Researcher: The target is a fasciclin domain-containing protein from Pontibacter, or possibly one domain of it. The site is mostly helical, with some adjoining loops.

Target sequence: MLFNIMKLLYQKLYANIAIIVLLLVYLQPVQAQEMALVPKERMTLMQYVMQERPVLAGLITKAGLTPMLSDKELYTVLAPPEAELTALQQLAPARLRAVISNHILKGAYLEKDLKDGSTVETVAQTKLNIFRKKDHTLVDGVRIESANTQVENGVLHGLSGKLTLE

Starting minibinder, 63 residues: SEKKQKKQIAFSLAQSAYKLAKENGNDKADEAFTAFNIYLVGVDDDEEKMKEALEEFIEVLSQ

The two are predicted to dock like this:
């Protein structure tokens, strides 16, 4: 009893100290911070989206999905073009969550893992039909334009357009 | 730009803190991280506001 309680308190102290040290790094000049940038393979999906797809990042955040894409669980993000996402910025968070969740698969699916004629399930618990053509893949009729961006906790595929909620 | 990069760095630091808090069983980590990110996306490129938001987030995780 006492030993386990002391171990728990000790672990909490270390966590708080480490978190405070991270804050001190933020106080440094930007030039020093730039040297600490993370290579793509060690980024989370959320870090990658924040860097490369700012409109999508804002939508994911408004939808309350940032923790999900920032943890160790594997996901696949099907990212529409940024221009197609701007109209979604007006949606209420609950509605946006439904739309964005329809673009996220549980598990890491490289394009080769998307088998012709199969279905895959989204985080929204909808099913997307996969069709393989000679030189591209369709997800519910939407073409994958840039495939197989791999990061620490999953994969991102760029789509030619938005997926429709059913 | 330096200000756009500052927002990305603030997010990366907050995410590292979030992952550490989750590993140590902090039950407030998901809610606190979500609130921080909603604020960070909506804030201008105001470095002082980003710093204050990060400090508040760290304080919540340290409780």
């Amino acid at each position: 009893m006492l030993f386990n309680i002391m171990k728990l308190l000790y672990q909490k102290l270390y966590a708080n100290i480490a978190i405070i040290v991270l804050l001190l790094v933020y106080l440094q000049p930007v030039q020093a911070q730039e040297m600490a940038l993370v290579p793509k393979e060690r980024m989370t999906l959320m870090q990658y989206v924040m860097q490369e797809r700012p409109v999508l990042a804002g939508l994911i955040t408004k939808a309350g999905l940032t923790p999900m894409l920032s943890d160790k669980e594997l996901y696949t993000v099907l990212a529409p073009p940024e221009a197609e996402l701007t109209a979604l910025q007006q949606l209420a968070p609950a509605r946006l969550r439904a739309v964005i969740s329809n673009h996220i698969l549980k598990g890491a699916y490289l394009e080769k893992d998307l088998k012709d004629g199969s279905t895959v399930e989204t985080v929204a618990q909808t099913k997307l039909n996969i069709f393989r053509k000679k030189d591209h893949t369709l997800v519910d009729g939407v073409r994958i334009e840039s495939a197989n961006t791999q990061v620490e906790n999953g994969v991102l595929h760029g789509l030619s357009g938005k997926l429709t909620l059913e | 730009s330096e200000k756009k990069q500052k927002k990305q760095i603030a997010f990366s630091l907050a995410q590292s803190a979030y992952k550490l808090a989750k590993e140590n069983g902090n039950d407030k980590a998901d809610e606190a991280f979500t609130a921080f990110n909603i604020y960070l996306v909506g804030v201008d490129d105001d470095e002082e506001k980003m710093k204050e938001a990060l400090e508040e987030f760290i304080e919540v995780l340290s409780q």

Modeller: All three binder helices meet that site. The structures and binding effects discussed here are computational predictions, not laboratory measurements.

Researcher: The binder's Tyr18, in helix 1, rests against target Pro67 and Ser70. What does Tyr18Trp do?

Modeller: Predicted affinity rises, and the substitution is kept. Tryptophan retains both contacts and reaches target Asp71. Its larger ring probably covers more surface, although the salt bridges from binder Lys19 and Glu23 disappear.

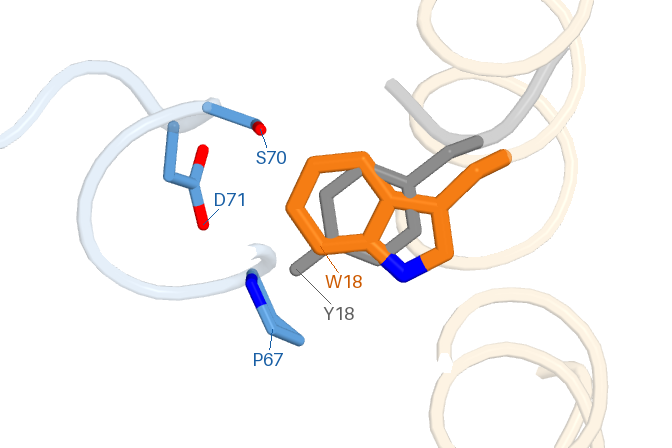
Tyr18Trp beside target Pro67, Ser70 and Asp71, with the old side chain gray, the new one orange and target residues blue. Throughout, dashed lines are the polar contacts of just the one model drawn; the text follows the consensus of the predictions, so the two can differ.

Researcher: Each variant builds on the best design so far. What about Gln8Glu, in helix 1, where glutamine touches target Gln51?

Modeller: It is predicted to weaken binding, so it is dropped. Glutamate still meets Gln51, but several contacts elsewhere are lost. A negative charge may be poorly accommodated here without a positive partner.

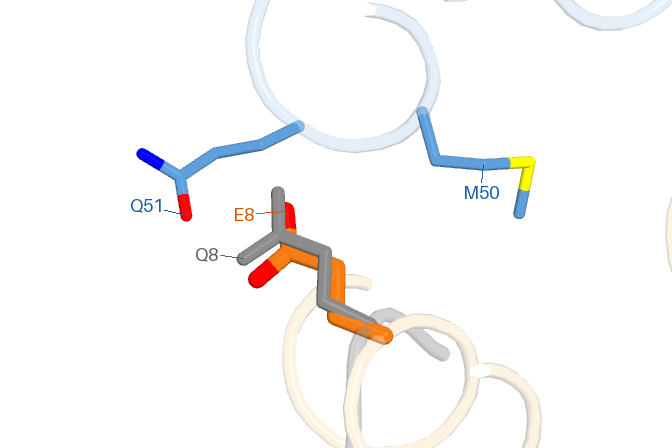
Gln8Glu with target Met50 and Gln51.

Researcher: In helix 3, Leu61 lies against target Ile19. How does Leu61Met fare?

Modeller: Predicted affinity is about the same, and leucine stays. Methionine also touches Ile19, suggesting that either hydrophobic side chain can serve.

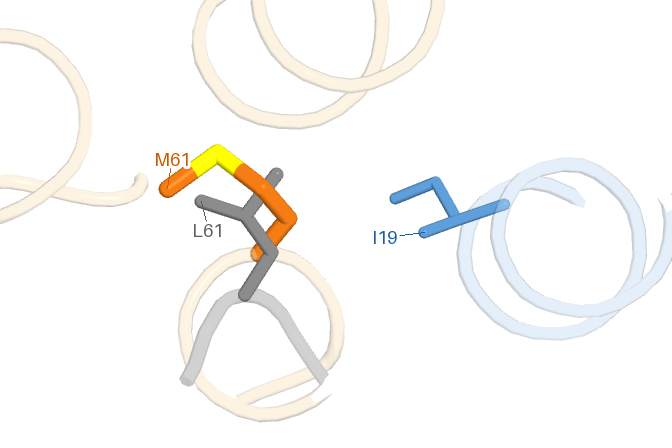
Leu61Met beside target Ile19.

Researcher: Take Phe33Lys and Val41Gln together, in helix 2. The phenylalanine contacts target Thr66, Pro67 and Ser70, and the valine contacts target Gly58 and Thr61.

Modeller: That variant is far less likely to bind, by the model, and is discarded. It cannot be placed reliably on the target, so its contacts are unknown. Replacing two hydrophobic groups with polar ones plausibly spoils the packing, but neither substitution can be singled out.

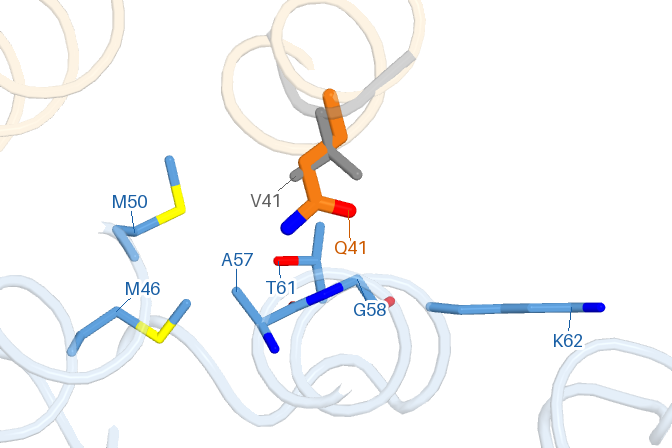
Val41Gln overlaid on the earlier design's pose, near target Met46, Met50, Ala57, Gly58, Thr61 and Lys62.

Researcher: Back at binder Gln8, which touches target Gln51, what happens with Gln8Met?

Modeller: This is predicted to strengthen binding, and Met8 joins Trp18 in the best design so far. Methionine lies against target Gln47 and Met50 as well as Gln51. Its flexible, nonpolar chain seems to fill this patch better than glutamine or glutamate.

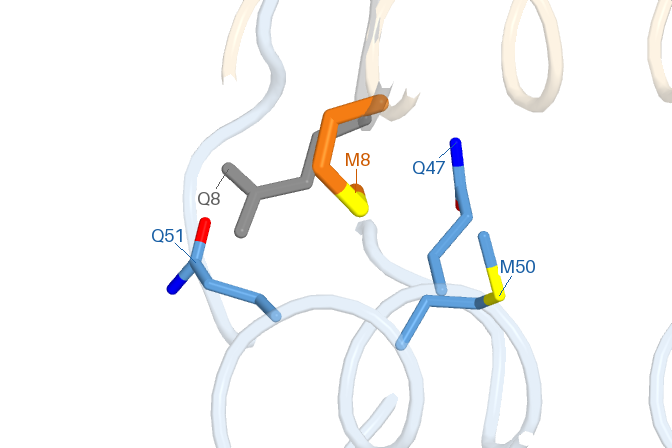
Gln8Met with target Gln47, Met50 and Gln51.

Researcher: Gln15, in helix 1, hydrogen-bonds to target Thr44, Gln47 and Ser70. And Gln15Glu?

Modeller: There is little change in predicted affinity, so it is not adopted here. Glutamate bonds to the same partners, presumably because their hydroxyl and amide groups can donate hydrogen bonds to either side chain.

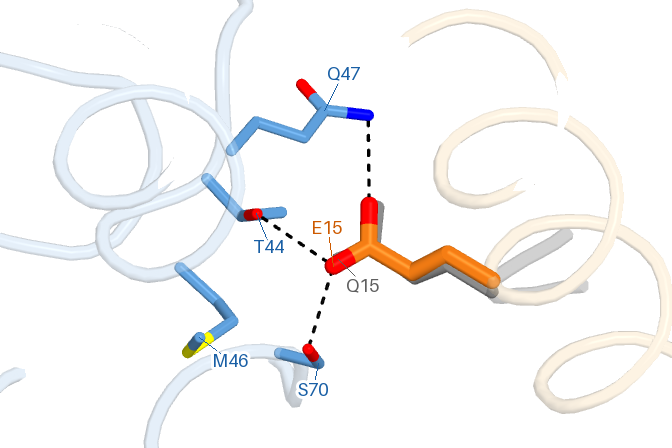
Gln15Glu among target Thr44, Met46, Gln47 and Ser70.

Researcher: What about Ser16Pro with Leu61Glu? Ser16, in helix 1, grazes target Leu22, while Leu61 now just brushes target Asn16 and Ile19.

Modeller: Predicted affinity falls sharply, and both are dropped. No dependable bound arrangement emerges. Proline may disrupt the helix, since it cannot donate a backbone hydrogen bond, and glutamate may sit badly beside hydrophobic Ile19. Their effects cannot be separated.

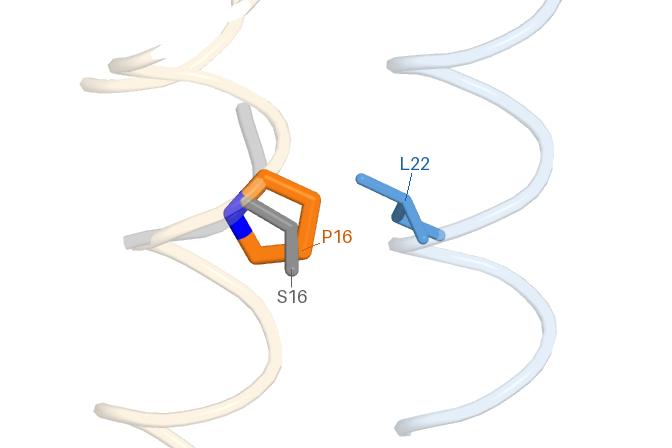
Ser16Pro overlaid on the earlier design's pose, beside target Leu22.

Researcher: Lys51, in helix 3, leans on target Tyr26 and Leu27. What does Lys51Tyr give?

Modeller: By the model, the variant is about as likely to bind, so lysine remains. Tyrosine keeps those neighbours and adds target Leu23, but the extra contact brings no evident benefit.

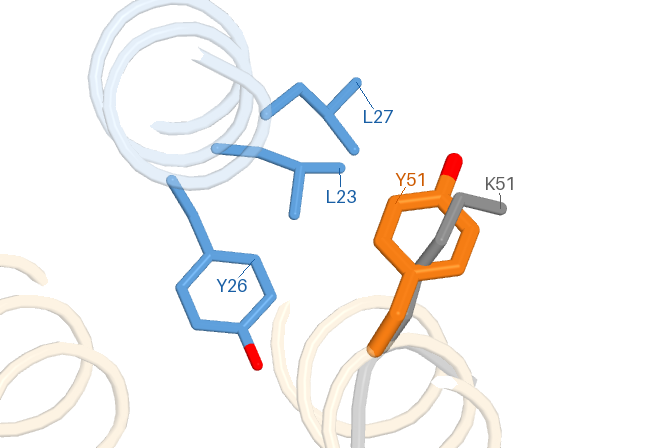
Lys51Tyr with target Leu23, Tyr26 and Leu27.

Researcher: One helical turn along, Glu55 touches target Leu23. How about Glu55Val?

Modeller: Predicted affinity holds roughly steady, and glutamate stays. Valine meets target Ile19 instead. Other contacts form and break around the interface, and these shifts may cancel out.

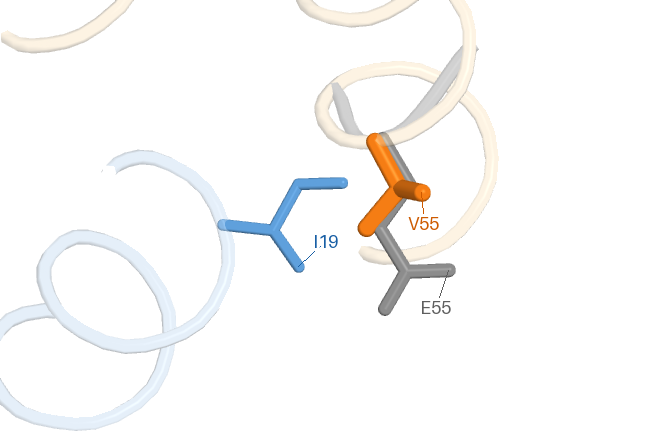
Glu55Val near target Ile19, with the old binder overlaid on the new pose.

Researcher: Ser62, near the end of helix 3, has only a glancing contact with target Asn16. What follows from Ser62Asn?

Modeller: Binding is predicted to be essentially unchanged, so serine is retained. Asparagine skims target Asn16 and Ile19, probably too lightly to matter.

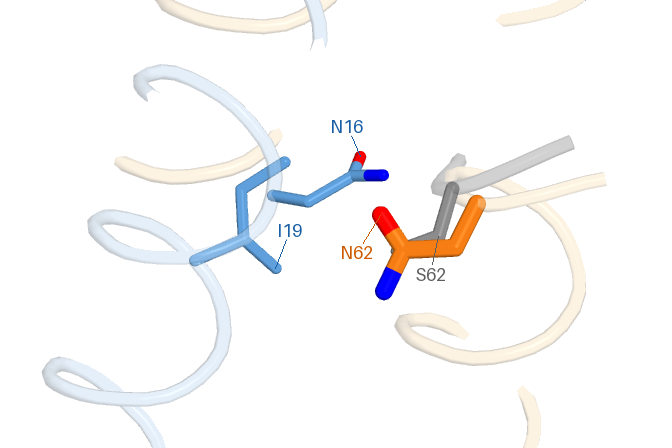
Ser62Asn beside target Asn16 and Ile19.

Researcher: Binder Phe33 sits against target Thr66, Pro67 and Ser70. What is the effect of Phe33Trp?

Modeller: Predicted affinity falls, and phenylalanine stays. Tryptophan keeps those contacts and even hydrogen-bonds to Ser70. However, binder Ile9 loses target Tyr26, binder Phe11 loses target Thr66, and binder Ser12 loses its hydrogen bond to target Gln47. The bulkier ring may disturb how helix 1 sits.

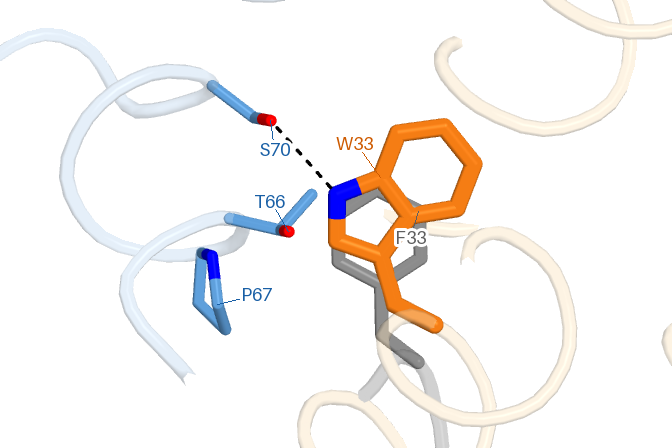
Phe33Trp with target Thr66, Pro67 and Ser70.

Researcher: In the best design so far, Lys19 of helix 1 only just reaches target Thr44 and Ser70. What about Lys19Arg?

Modeller: The variant is more likely to bind, by the model, and Arg19 is carried forward. It hydrogen-bonds to the backbone of target Ser70 and Asp71 and forms a salt bridge with target Glu152. Binder Glu23 also regains its salt bridge to target Lys72. Arginine's broad guanidinium group likely engages several partners more readily than lysine's single amine.

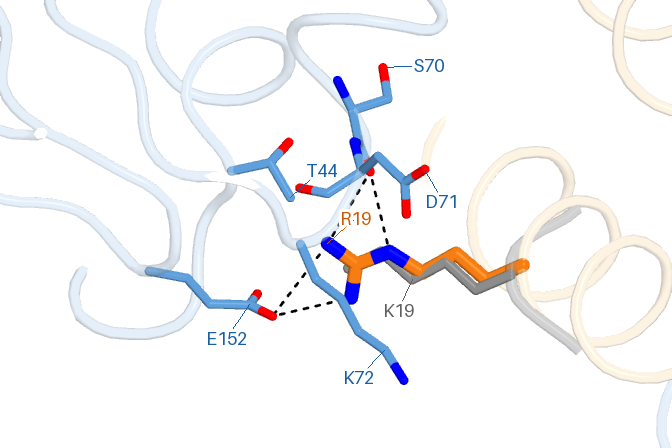
Lys19Arg among target Thr44, Ser70, Asp71, Lys72 and Glu152.

Researcher: Binder Gln15 now hydrogen-bonds to target Thr44 and Gln47 and touches Ser70. How does Gln15Ile do?

Modeller: It is predicted to weaken binding greatly and is rejected. Isoleucine touches Gln47 and Ser70, but loses Thr44 and the hydrogen bonds. It probably covers polar target groups without giving them a bonding partner.

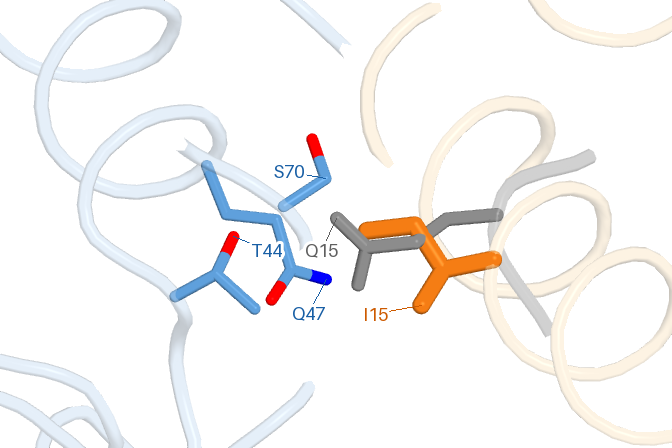
Gln15Ile with target Thr44, Gln47 and Ser70.

Researcher: Suppose Gln15Glu is paired with Asn37Ala. The glutamine has those same contacts, and Asn37, in helix 2, rests on target Thr66.

Modeller: Predicted affinity rises, and both enter the best design so far. Glu15 hydrogen-bonds to target Thr44, Gln47 and Ser70, while Ala37 still touches Thr66. Binder Ile38 gains contact with target Thr61, and binder Val41 with target Met50, so the small alanine may let helix 2 settle closer. Gln15Glu alone makes little difference in the earlier variant, but that one lacks Arg19, so the credit belongs to the pair.

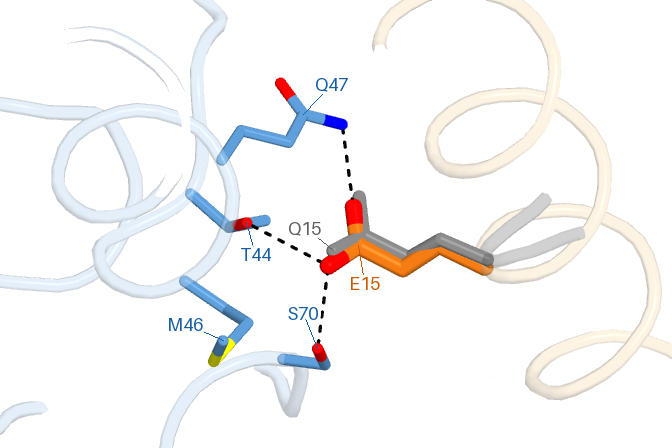
Gln15Glu beside target Thr44, Met46, Gln47 and Ser70.

Researcher: And Phe33Gly, where the binder's ring meets target Thr66, Pro67 and Ser70?

Modeller: The model makes this variant much less likely to bind, so Phe33 stays. Glycine has no lasting contact with the target. Binder Trp18 also loses target Asp71, and binder Val41 loses target Met50. Removing the ring likely leaves a gap, and glycine may loosen the helix.

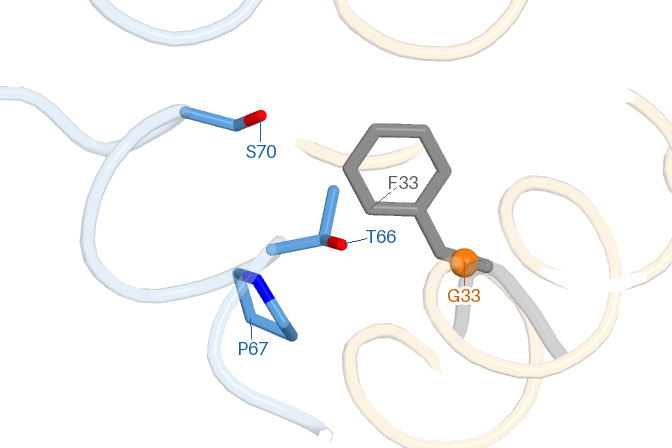
Phe33Gly with target Thr66, Pro67 and Ser70.

Researcher: Binder Met8 contacts target Gln47, Met50 and Gln51. What does Met8Leu do?

Modeller: Predicted affinity hardly moves, and methionine is retained. Leucine reaches the same residues, suggesting that nonpolar bulk matters more here than methionine's sulfur.

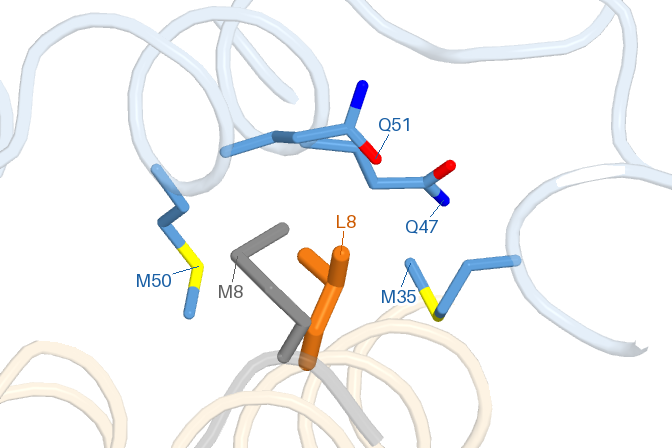
Met8Leu near target Met35, Gln47, Met50 and Gln51.

Researcher: Consider Phe11Tyr with Glu23Gln, both in helix 1. Phe11 nestles among target Met46, Gln47, Met50 and Thr66, and Glu23 has its salt bridge to target Lys72.

Modeller: Together they are predicted to weaken binding severely, and neither is kept. Tyrosine retains the ring's contacts and adds a hydrogen bond to target Ser70. Gln23 has no stable target contact, and binder Arg19 loses its salt bridge to target Glu152. The cost could come from burying a hydroxyl, losing the charge pairs, or both.

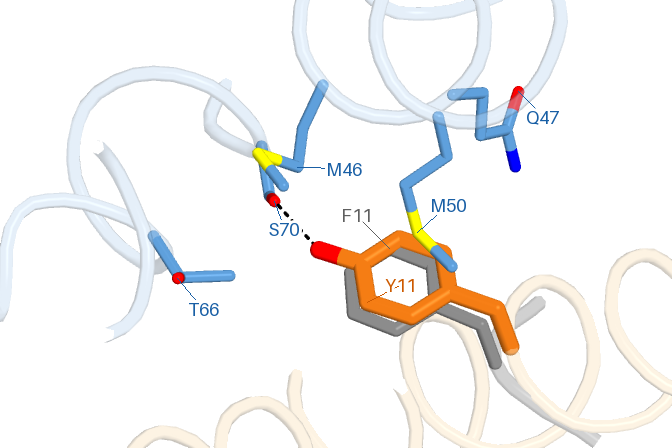
Phe11Tyr among target Met46, Gln47, Met50, Thr66 and Ser70.

Researcher: Which design is best overall?

Modeller: The one carrying Gln8Met, Gln15Glu, Tyr18Trp, Lys19Arg and Asn37Ala. Its predicted affinity is far above the starting design's, and its interface is modelled with confidence.

Final sequence: SEKKQKKMIAFSLAESAWRLAKENGNDKADEAFTAFAIYLVGVDDDEEKMKEALEEFIEVLSQ

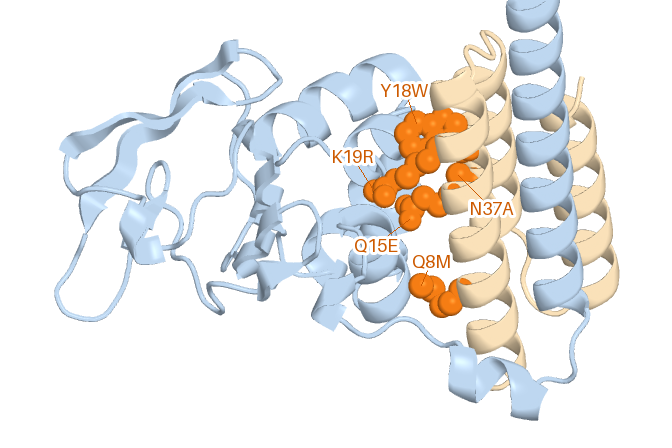
The whole final complex, with the target pale blue, the binder pale orange and side chains that differ from the start as orange spheres.

Researcher: So what does this target want from a binder?

Modeller: The predictions favor nonpolar packing around a set of polar bonds. On binder helix 1, that means methionine or leucine at position 8 against target Met50, and tryptophan at 18 over target Pro67. Position 15 calls for glutamate or glutamine to hydrogen-bond with target Thr44, Gln47 and Ser70, and position 19 for arginine to reach the target's backbone and Glu152. Binder Phe11 and Glu23 are worth keeping, though their separate contributions are unknown.

On helix 2, they favor phenylalanine at 33, over both larger tryptophan and tiny glycine, and alanine at 37 in combination with Glu15. Helix 3 covers the target's hydrophobic Ile19, Leu23, Tyr26 and Leu27, but the single substitutions at binder positions 51, 55, 61 and 62 make little predicted difference.

The predictions argue against glutamate at 8 and isoleucine at 15. On evidence from paired substitutions only, they also discourage polar replacements at 33 and 41, and proline at 16 with glutamate at 61. An added hydrogen bond is not enough to recommend a variant when it comes with lost packing or salt bridges elsewhere.